Target, a putative nucleic acid binding protein from Rhodospirillales (possibly a single domain): MRLVIDCNIFISAALTPAGTCRLALAEAVKNHEILLSEEILEEYREVANRKKFVAIRDRIHVLIEEVALRATFASAVSSGEIPGISDEDDAVYVIVAVNEGADAIVTGNTRHFTAPSYGSALVVSAREFLDMVGG

Starting nanobody, numbered sequentially along the chain: QVQLQESGGGLVQAGGSLRLSCAASGRTDSIAQMAWFRQTPGKEREFVAAIVFSLGIILYADSVKGRLTISRGNAKNTVSLQMNVLKPDDTAVYYCAAISIDDGLLEEYWGQGTQVTVSS

Co-folded model of the target and the binder:
Amino acid sequence: MRLVIDCNIFISAALTPAGTCRLALAEAVKNHEILLSEEILEEYREVANRKKFVAIRDRIHVLIEEVALRATFASAVSSGEIPGISDEDDAVYVIVAVNEGADAIVTGNTRHFTAPSYGSALVVSAREFLDMVGG
Amino acid sequence: QVQLQESGGGLVQAGGSLRLSCAASGRTDSIAQMAWFRQTPGKEREFVAAIVFSLGIILYADSVKGRLTISRGNAKNTVSLQMNVLKPDDTAVYYCAAISIDDGLLEEYWGQGTQVTVSS
Repeated sequence: MRLVIDCNIFISAALTPAGTCRLALAEAVKNHEILLSEEILEEYREVANRKKFVAIRDRIHVLIEEVALRATFASAVSSGEIPGISDEDDAVYVIVAVNEGADAIVTGNTRHFTAPSYGSALVVSAREFLDMVGG
Repeated sequence: QVQLQESGGGLVQAGGSLRLSCAASGRTDSIAQMAWFRQTPGKEREFVAAIVFSLGIILYADSVKGRLTISRGNAKNTVSLQMNVLKPDDTAVYYCAAISIDDGLLEEYWGQGTQVTVSS
């Protein structure tokens, strides 16, 4: 599958190394194509440096850099308005997902996205992603 | 779905001690981290201390190392902040925070805060 990964997957994976989000990252890196942009990567790094994550910050950065080494980089430049975006923080993920024809946006908080899909990309939890790929 | 209630704040002389408590209620079985933050007017919330239950990690801000101690409380789903050798600079509202992860779903919760005032 071609995947866009929301930043909260890394936070959850860092907090719970045997948890669903860590398993989803491992599956994504091993068997799937992860779509990134410089804008998404900058968002990952900004979120990882927030004070509320200081206890796990180094763990988050290790996971981000592992994914970035294996990812396919794309442009987050919008070609027009993208319907269904209610939050500017969503925009970087949705733009890449639509422009690149992603199969899914994998998120640790499905309420972060207001629509069930954007273009061809389904909005799914880490559990839903793992179930889709035969988990 | 998680509620956090701080207690134990108040007025204390410099060099004195306070013990803050935070009790979590509701769906507490998925809590992965609890933490203390503090805020003075006109400034952003400052990290104080955290327990990451899933990793067995305790972390302190450098500004409080050796004076403040975070621990699990005697009651289930309670954390405490033992505050010793208090300084006027420790005057702030202290907030309890929690991160829960339920099957890959992450949520954040905050308490209402408790005032700590350290007089010279």

All structures and binding effects described here were computed, not measured.

## Variant 1: position 101

Mutating the binder's isoleucine 101 to phenylalanine was predicted to destabilize the complex severely. In CDR3, Ile101 had rested against Ser12 and Leu15 on a target helix. The variant could not be placed reliably, perhaps because a rigid aromatic ring needs more room than this spot offers.

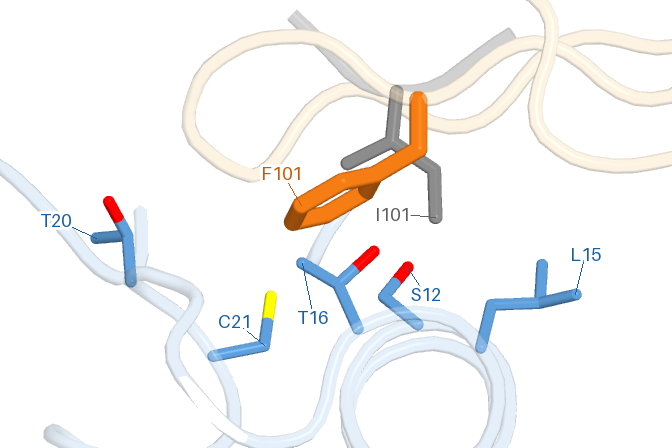
Isoleucine 101 to phenylalanine near target Ser12, Leu15 and Thr16, with the old side chain gray, the new one orange and target residues blue. Throughout, dashed lines are the polar contacts of just the one model drawn; some don't hold up in repeat predictions, and the text doesn't count them.

## Variant 2: position 55

Computed binding went down when leucine 55, in CDR2, was changed to lysine. The leucine had lain against the target's Pro17 and Arg59, whereas the variant had no dependable pose. Lysine probably covers proline less well, and its positive charge would be unwelcome beside an arginine.

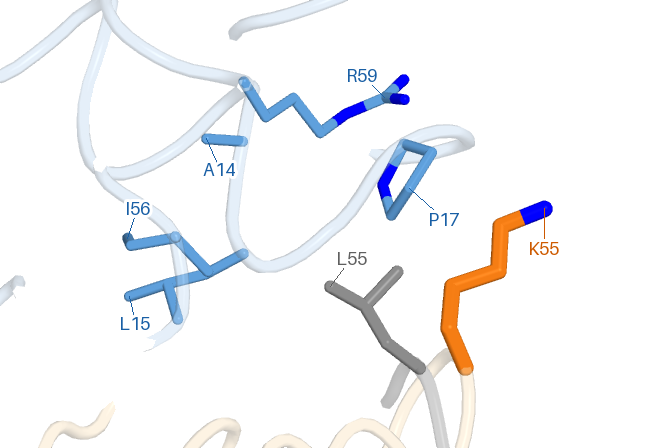
Leucine 55 to lysine, with target Pro17 and Arg59.

## Variant 3: position 103

With aspartate 103 changed to asparagine, the nanobody was predicted to bind worse. This CDR3 aspartate had hydrogen-bonded to target Thr20 and formed a salt bridge with target Arg127, while asparagine only grazed the arginine. The two side chains are similar in shape, so the negative charge likely mattered.

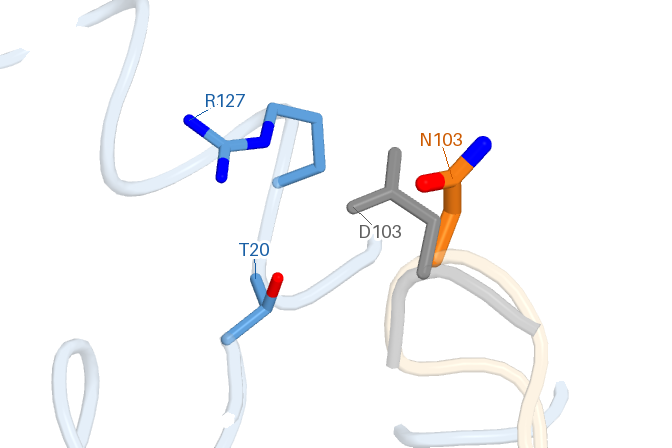
Aspartate 103 to asparagine, with target Thr20 and Arg127.

## Variant 4: position 108

Glutamate 108 to proline, in CDR3, sent computed binding sharply down. The glutamate had lain along the target's Lys52 and paired with its charge; with proline, no trustworthy pose emerged. Proline cannot form that salt bridge and may also have strained the loop.

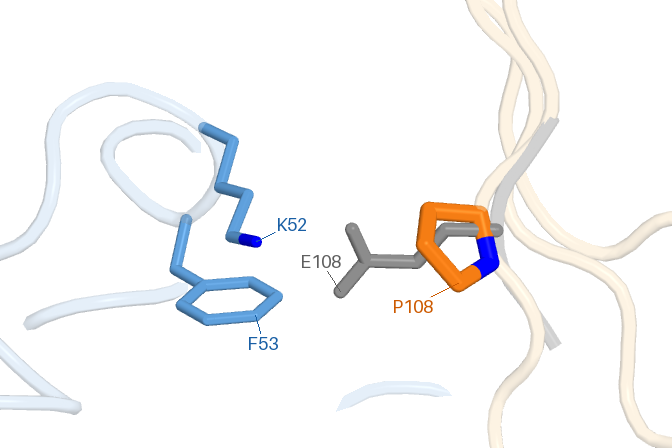
Glutamate 108 to proline, overlaid on the earlier design's pose, with target Lys52 and Phe53.

## Variant 5: position 33

The CDR1 mutation glutamine 33 to valine was predicted to destabilize the complex. Glutamine had hydrogen-bonded to the backbone of target Lys52. Valine touched target Leu15 instead, and the binder's Ile99 lost contact with target Phe53. The new nonpolar contact apparently did not repay those losses.

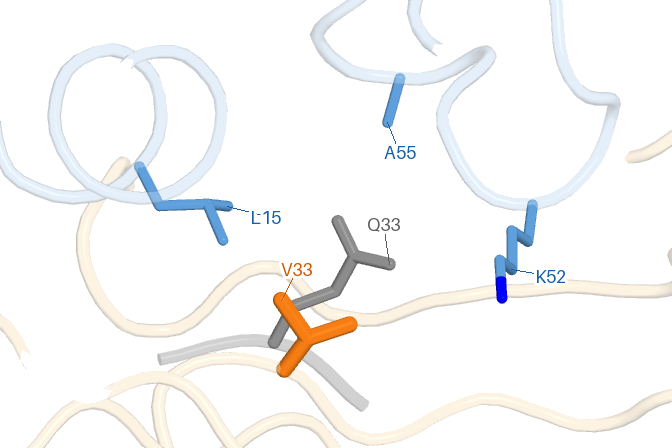
Glutamine 33 to valine, with target Leu15, Lys52 and Ala55.

## Variant 6: positions 99 and 105

Two CDR3 mutations, isoleucine 99 to leucine and leucine 105 to glutamate, were together predicted to stabilize the complex. Leu99 kept the nonpolar contacts with target Leu15 and Phe53. Leu105 had only skimmed the target, but Glu105 settled against its Asn109 and hydrogen-bonded to Thr110, including the backbone. The binder's Ile101 also reached target Thr16.

A polar residue plausibly suits that polar patch, though neither mutation was tested alone. Both entered the working design.

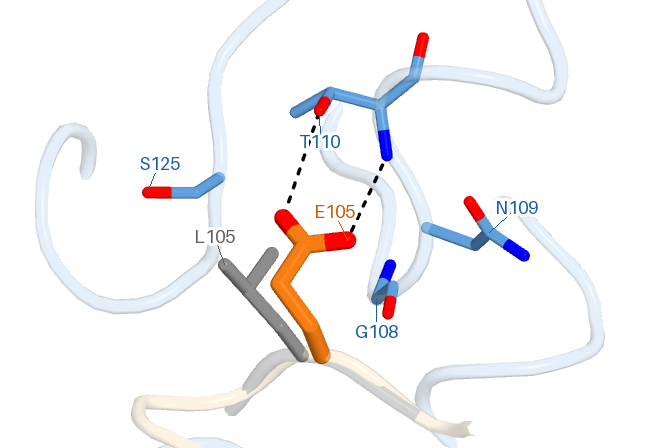
Leucine 105 to glutamate, with target Gly108, Asn109, Thr110 and Ser125.

## Variant 7: position 54

Changing serine 54 to threonine in CDR2 raised computed binding, and the mutation was kept. Threonine preserved the hydrogen bond to the backbone of target Leu15 and added contact with target Thr16, presumably through its extra methyl group. Elsewhere, the binder's Ile101 let go of Thr16, while Asp103 recovered its hydrogen bond to target Thr20.

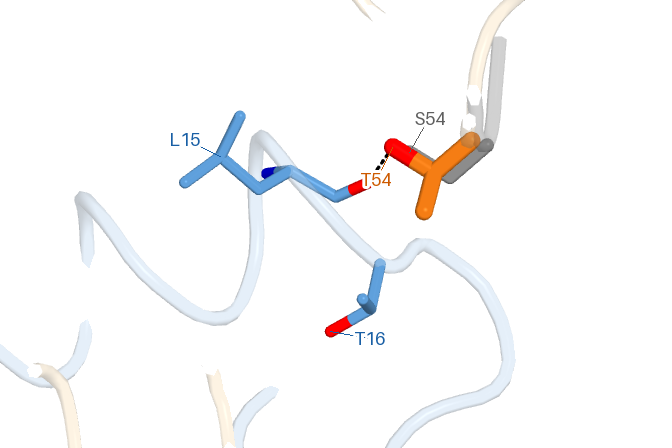
Serine 54 to threonine, with target Leu15 and Thr16.

## Variant 8: position 101

The variant carrying isoleucine 101 to valine was predicted to bind better and became the working design. Though smaller, valine retained target Ser12 and Leu15 and also touched Thr16, and the binder's Gly104 gained a backbone hydrogen bond to Ser12. Binder Thr54 lost its contact with Thr16, and Glu105 its bond to the backbone of target Thr110.

Together with the phenylalanine result, this suggested a tight site where less bulk lets CDR3 sit closer.

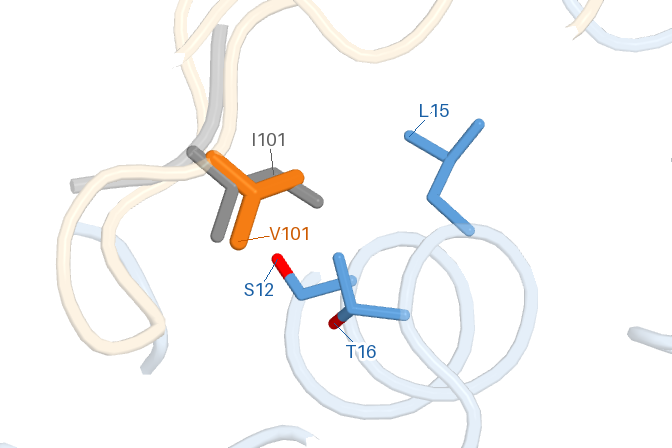
Isoleucine 101 to valine, with target Ser12, Leu15 and Thr16.

## Variant 9: positions 50 and 54

Computed binding fell steeply with alanine 50 to valine plus threonine 54 to arginine, both in CDR2. Val50 pressed on target Ala55, which alanine had hardly reached, but Arg54 gave up the hydrogen bond to target Leu15 and found no lasting partner. The binder's Leu59 also lost Ala55, and its Gly104 lost the bond to target Ser12. Either larger side chain could have disturbed the fit.

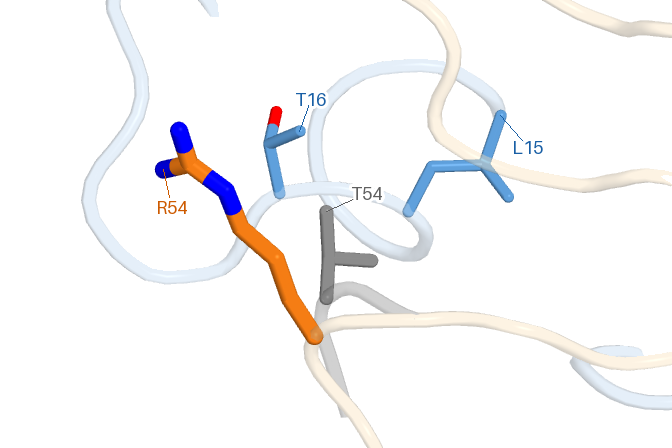
Threonine 54 to arginine, with target Leu15 and Thr16.

## Variant 10: position 106

Leucine 106 to histidine was predicted to destabilize the complex greatly. This CDR3 leucine had nestled against target Asn8 and Ile11, with a backbone-to-backbone hydrogen bond to target Gly108. Histidine kept both side-chain contacts and added target Phe53, and binder Glu105 now touched Gly108, but the backbone bond disappeared. The flat, polar ring may have shifted the loop out of register.

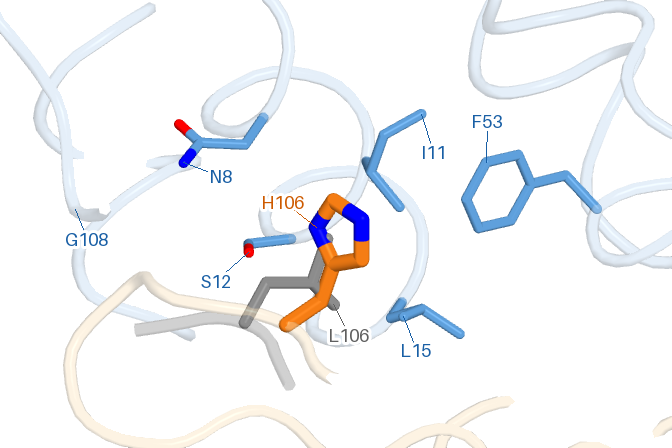
Leucine 106 to histidine, with target Asn8, Ile11, Phe53 and Gly108.

## Variant 11: position 52

After valine 52 was mutated to leucine, the nanobody was predicted to bind far worse. The CDR2 valine had contacted target Ile56, whereas leucine met target Glu66 in a different binding pose. The longer side chain may not have fitted the original arrangement, although contacts from different poses cannot settle the cause.

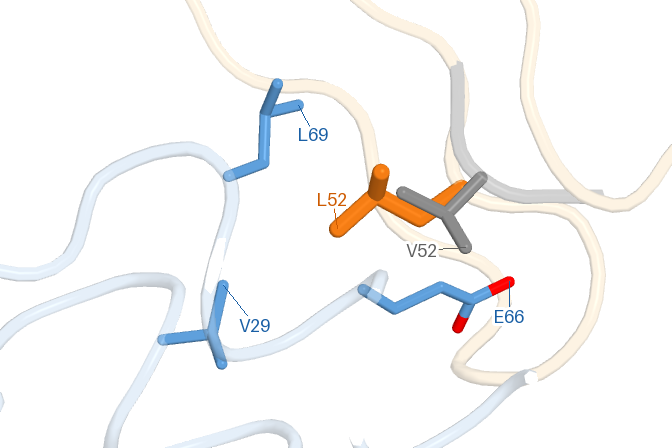
Valine 52 to leucine, with the old binder overlaid on the new pose near target Val29, Glu66 and Leu69.

## Variant 12: positions 103 and 106

Combining aspartate 103 to arginine with leucine 106 to serine brought a large drop in computed binding. The resulting pose was too uncertain to read. Arginine would put a positive charge where aspartate had paired with target Arg127, and serine would offer little cover for target Ile11. Their separate effects remained unknown.

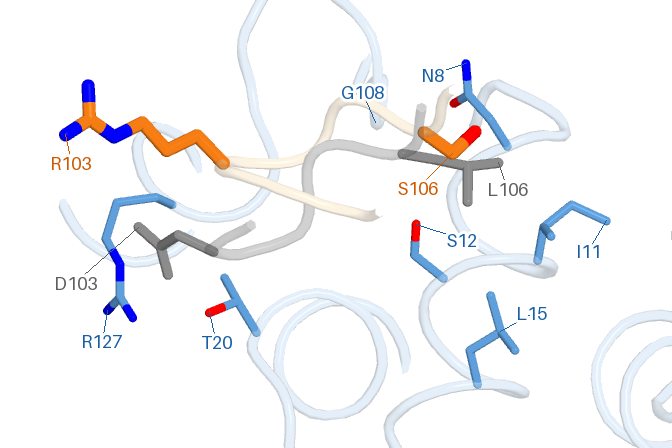
Aspartate 103 to arginine and leucine 106 to serine, overlaid on the earlier design's pose, with target Asn8, Ile11, Thr20 and Arg127.

## Variant 13: position 108

For glutamate 108 to threonine, the prediction was much worse binding. As with proline, the model found no convincing placement. Threonine lacks proline's ring constraint, so their shared loss of the long, charged contact with target Lys52 was the likelier explanation.

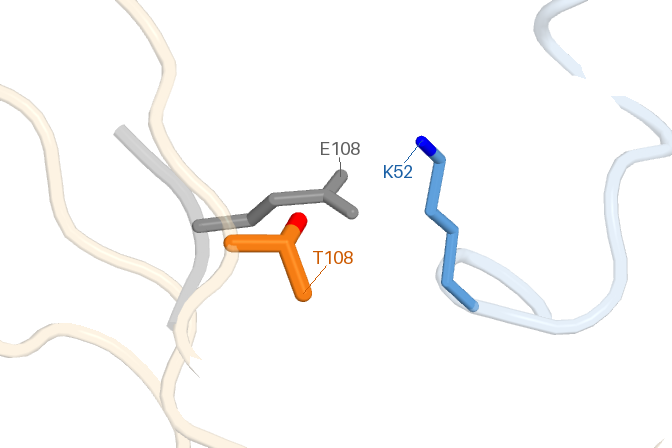
Glutamate 108 to threonine, overlaid on the earlier design's pose, with target Lys52.

## Variant 14: position 105

Glutamate 105 to arginine left computed binding about the same, and the working design kept glutamate. By this stage Glu105 only brushed the target around Asn109 and Thr110. Arginine sat near the like-charged target Arg111, and binder Leu106 lost its backbone bond to target Gly108.

The contacts did not explain why this cost so little. The result suggested that position 105 is tolerant, and that losing the Gly108 bond was not the whole problem with His106.

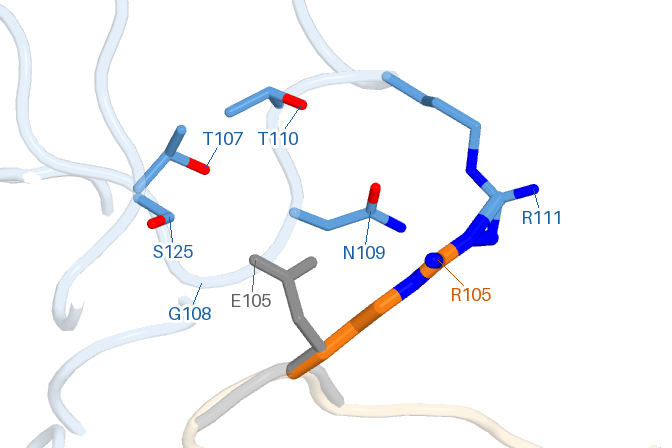
Glutamate 105 to arginine, with target Gly108, Asn109, Thr110 and Arg111.

## Variant 15: position 104

The complex was predicted to be about as stable with glycine 104 changed to serine, a CDR3 mutation that was not carried forward. Glycine's backbone hydrogen bond to target Ser12 gave way to a serine contact with target Ala126, and binder Asp103 leaned on target Thr20. These changes may have roughly cancelled.

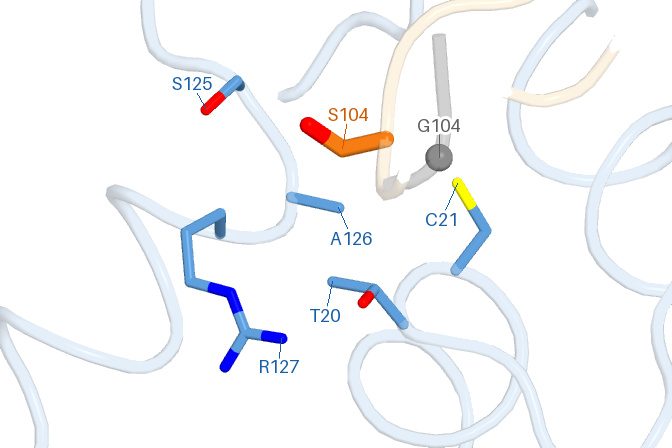
Glycine 104 to serine, with target Thr20, Ala126 and Arg127.

## Variant 16: positions 54 and 101

Threonine 54 to glycine together with valine 101 to phenylalanine was predicted to weaken binding drastically. No reliable pose remained to show the fate of their contacts around target Ser12, Leu15 and Thr16. Phenylalanine alone had been very unfavorable in the starting design, so crowding could account for this, and glycine's share was unresolved.

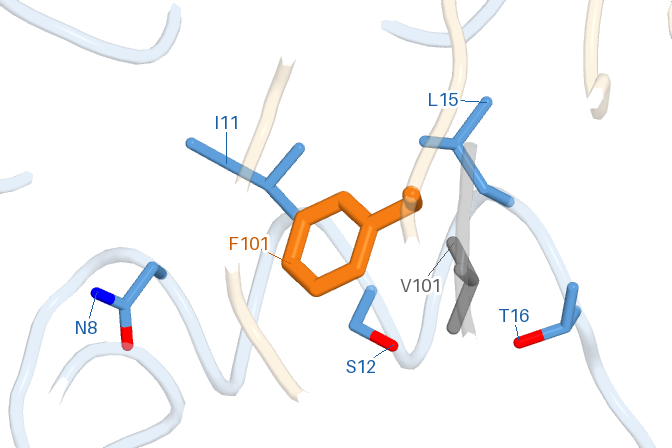
Valine 101 to phenylalanine, with target Ser12, Leu15 and Thr16.

## The final design

Variant 8 was the best overall, with a confidently modelled interface and far better predicted binding than the start. It carried serine 54 to threonine, isoleucine 99 to leucine, isoleucine 101 to valine and leucine 105 to glutamate.

Final sequence: QVQLQESGGGLVQAGGSLRLSCAASGRTDSIAQMAWFRQTPGKEREFVAAIVFTLGIILYADSVKGRLTISRGNAKNTVSLQMNVLKPDDTAVYYCAALSVDDGELEEYWGQGTQVTVSS

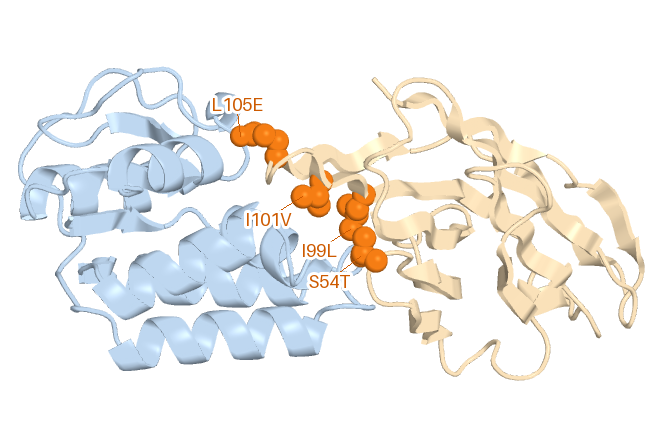
The final complex, with the target pale blue, the binder pale orange and side chains that differ from the start as orange spheres.

## What this target wants

The predictions favor closely fitted aliphatic side chains on the binder: Val101 and Leu99 around target Leu15, Leu106 against Ile11, Val52 against Ile56, and Leu55 against Pro17 and Arg59. Framework residues Phe37 and Phe47, never varied, cover the target's Lys51 to Val54 loop.

They also favor two acidic anchors, binder Asp103 for target Arg127 and binder Glu108 for target Lys52. Hydrogen bonds to the target's backbone complete the interface, from Gln33 to Lys52 and from a small hydroxyl-bearing residue at binder position 54, preferably threonine, to Leu15.

Binder positions 104 and 105 appear more forgiving. The predictions argue against removing either acidic anchor, shortening Gln33 to valine, placing lysine at 55, lengthening Val52, or introducing aromatic rings at 101 or 106.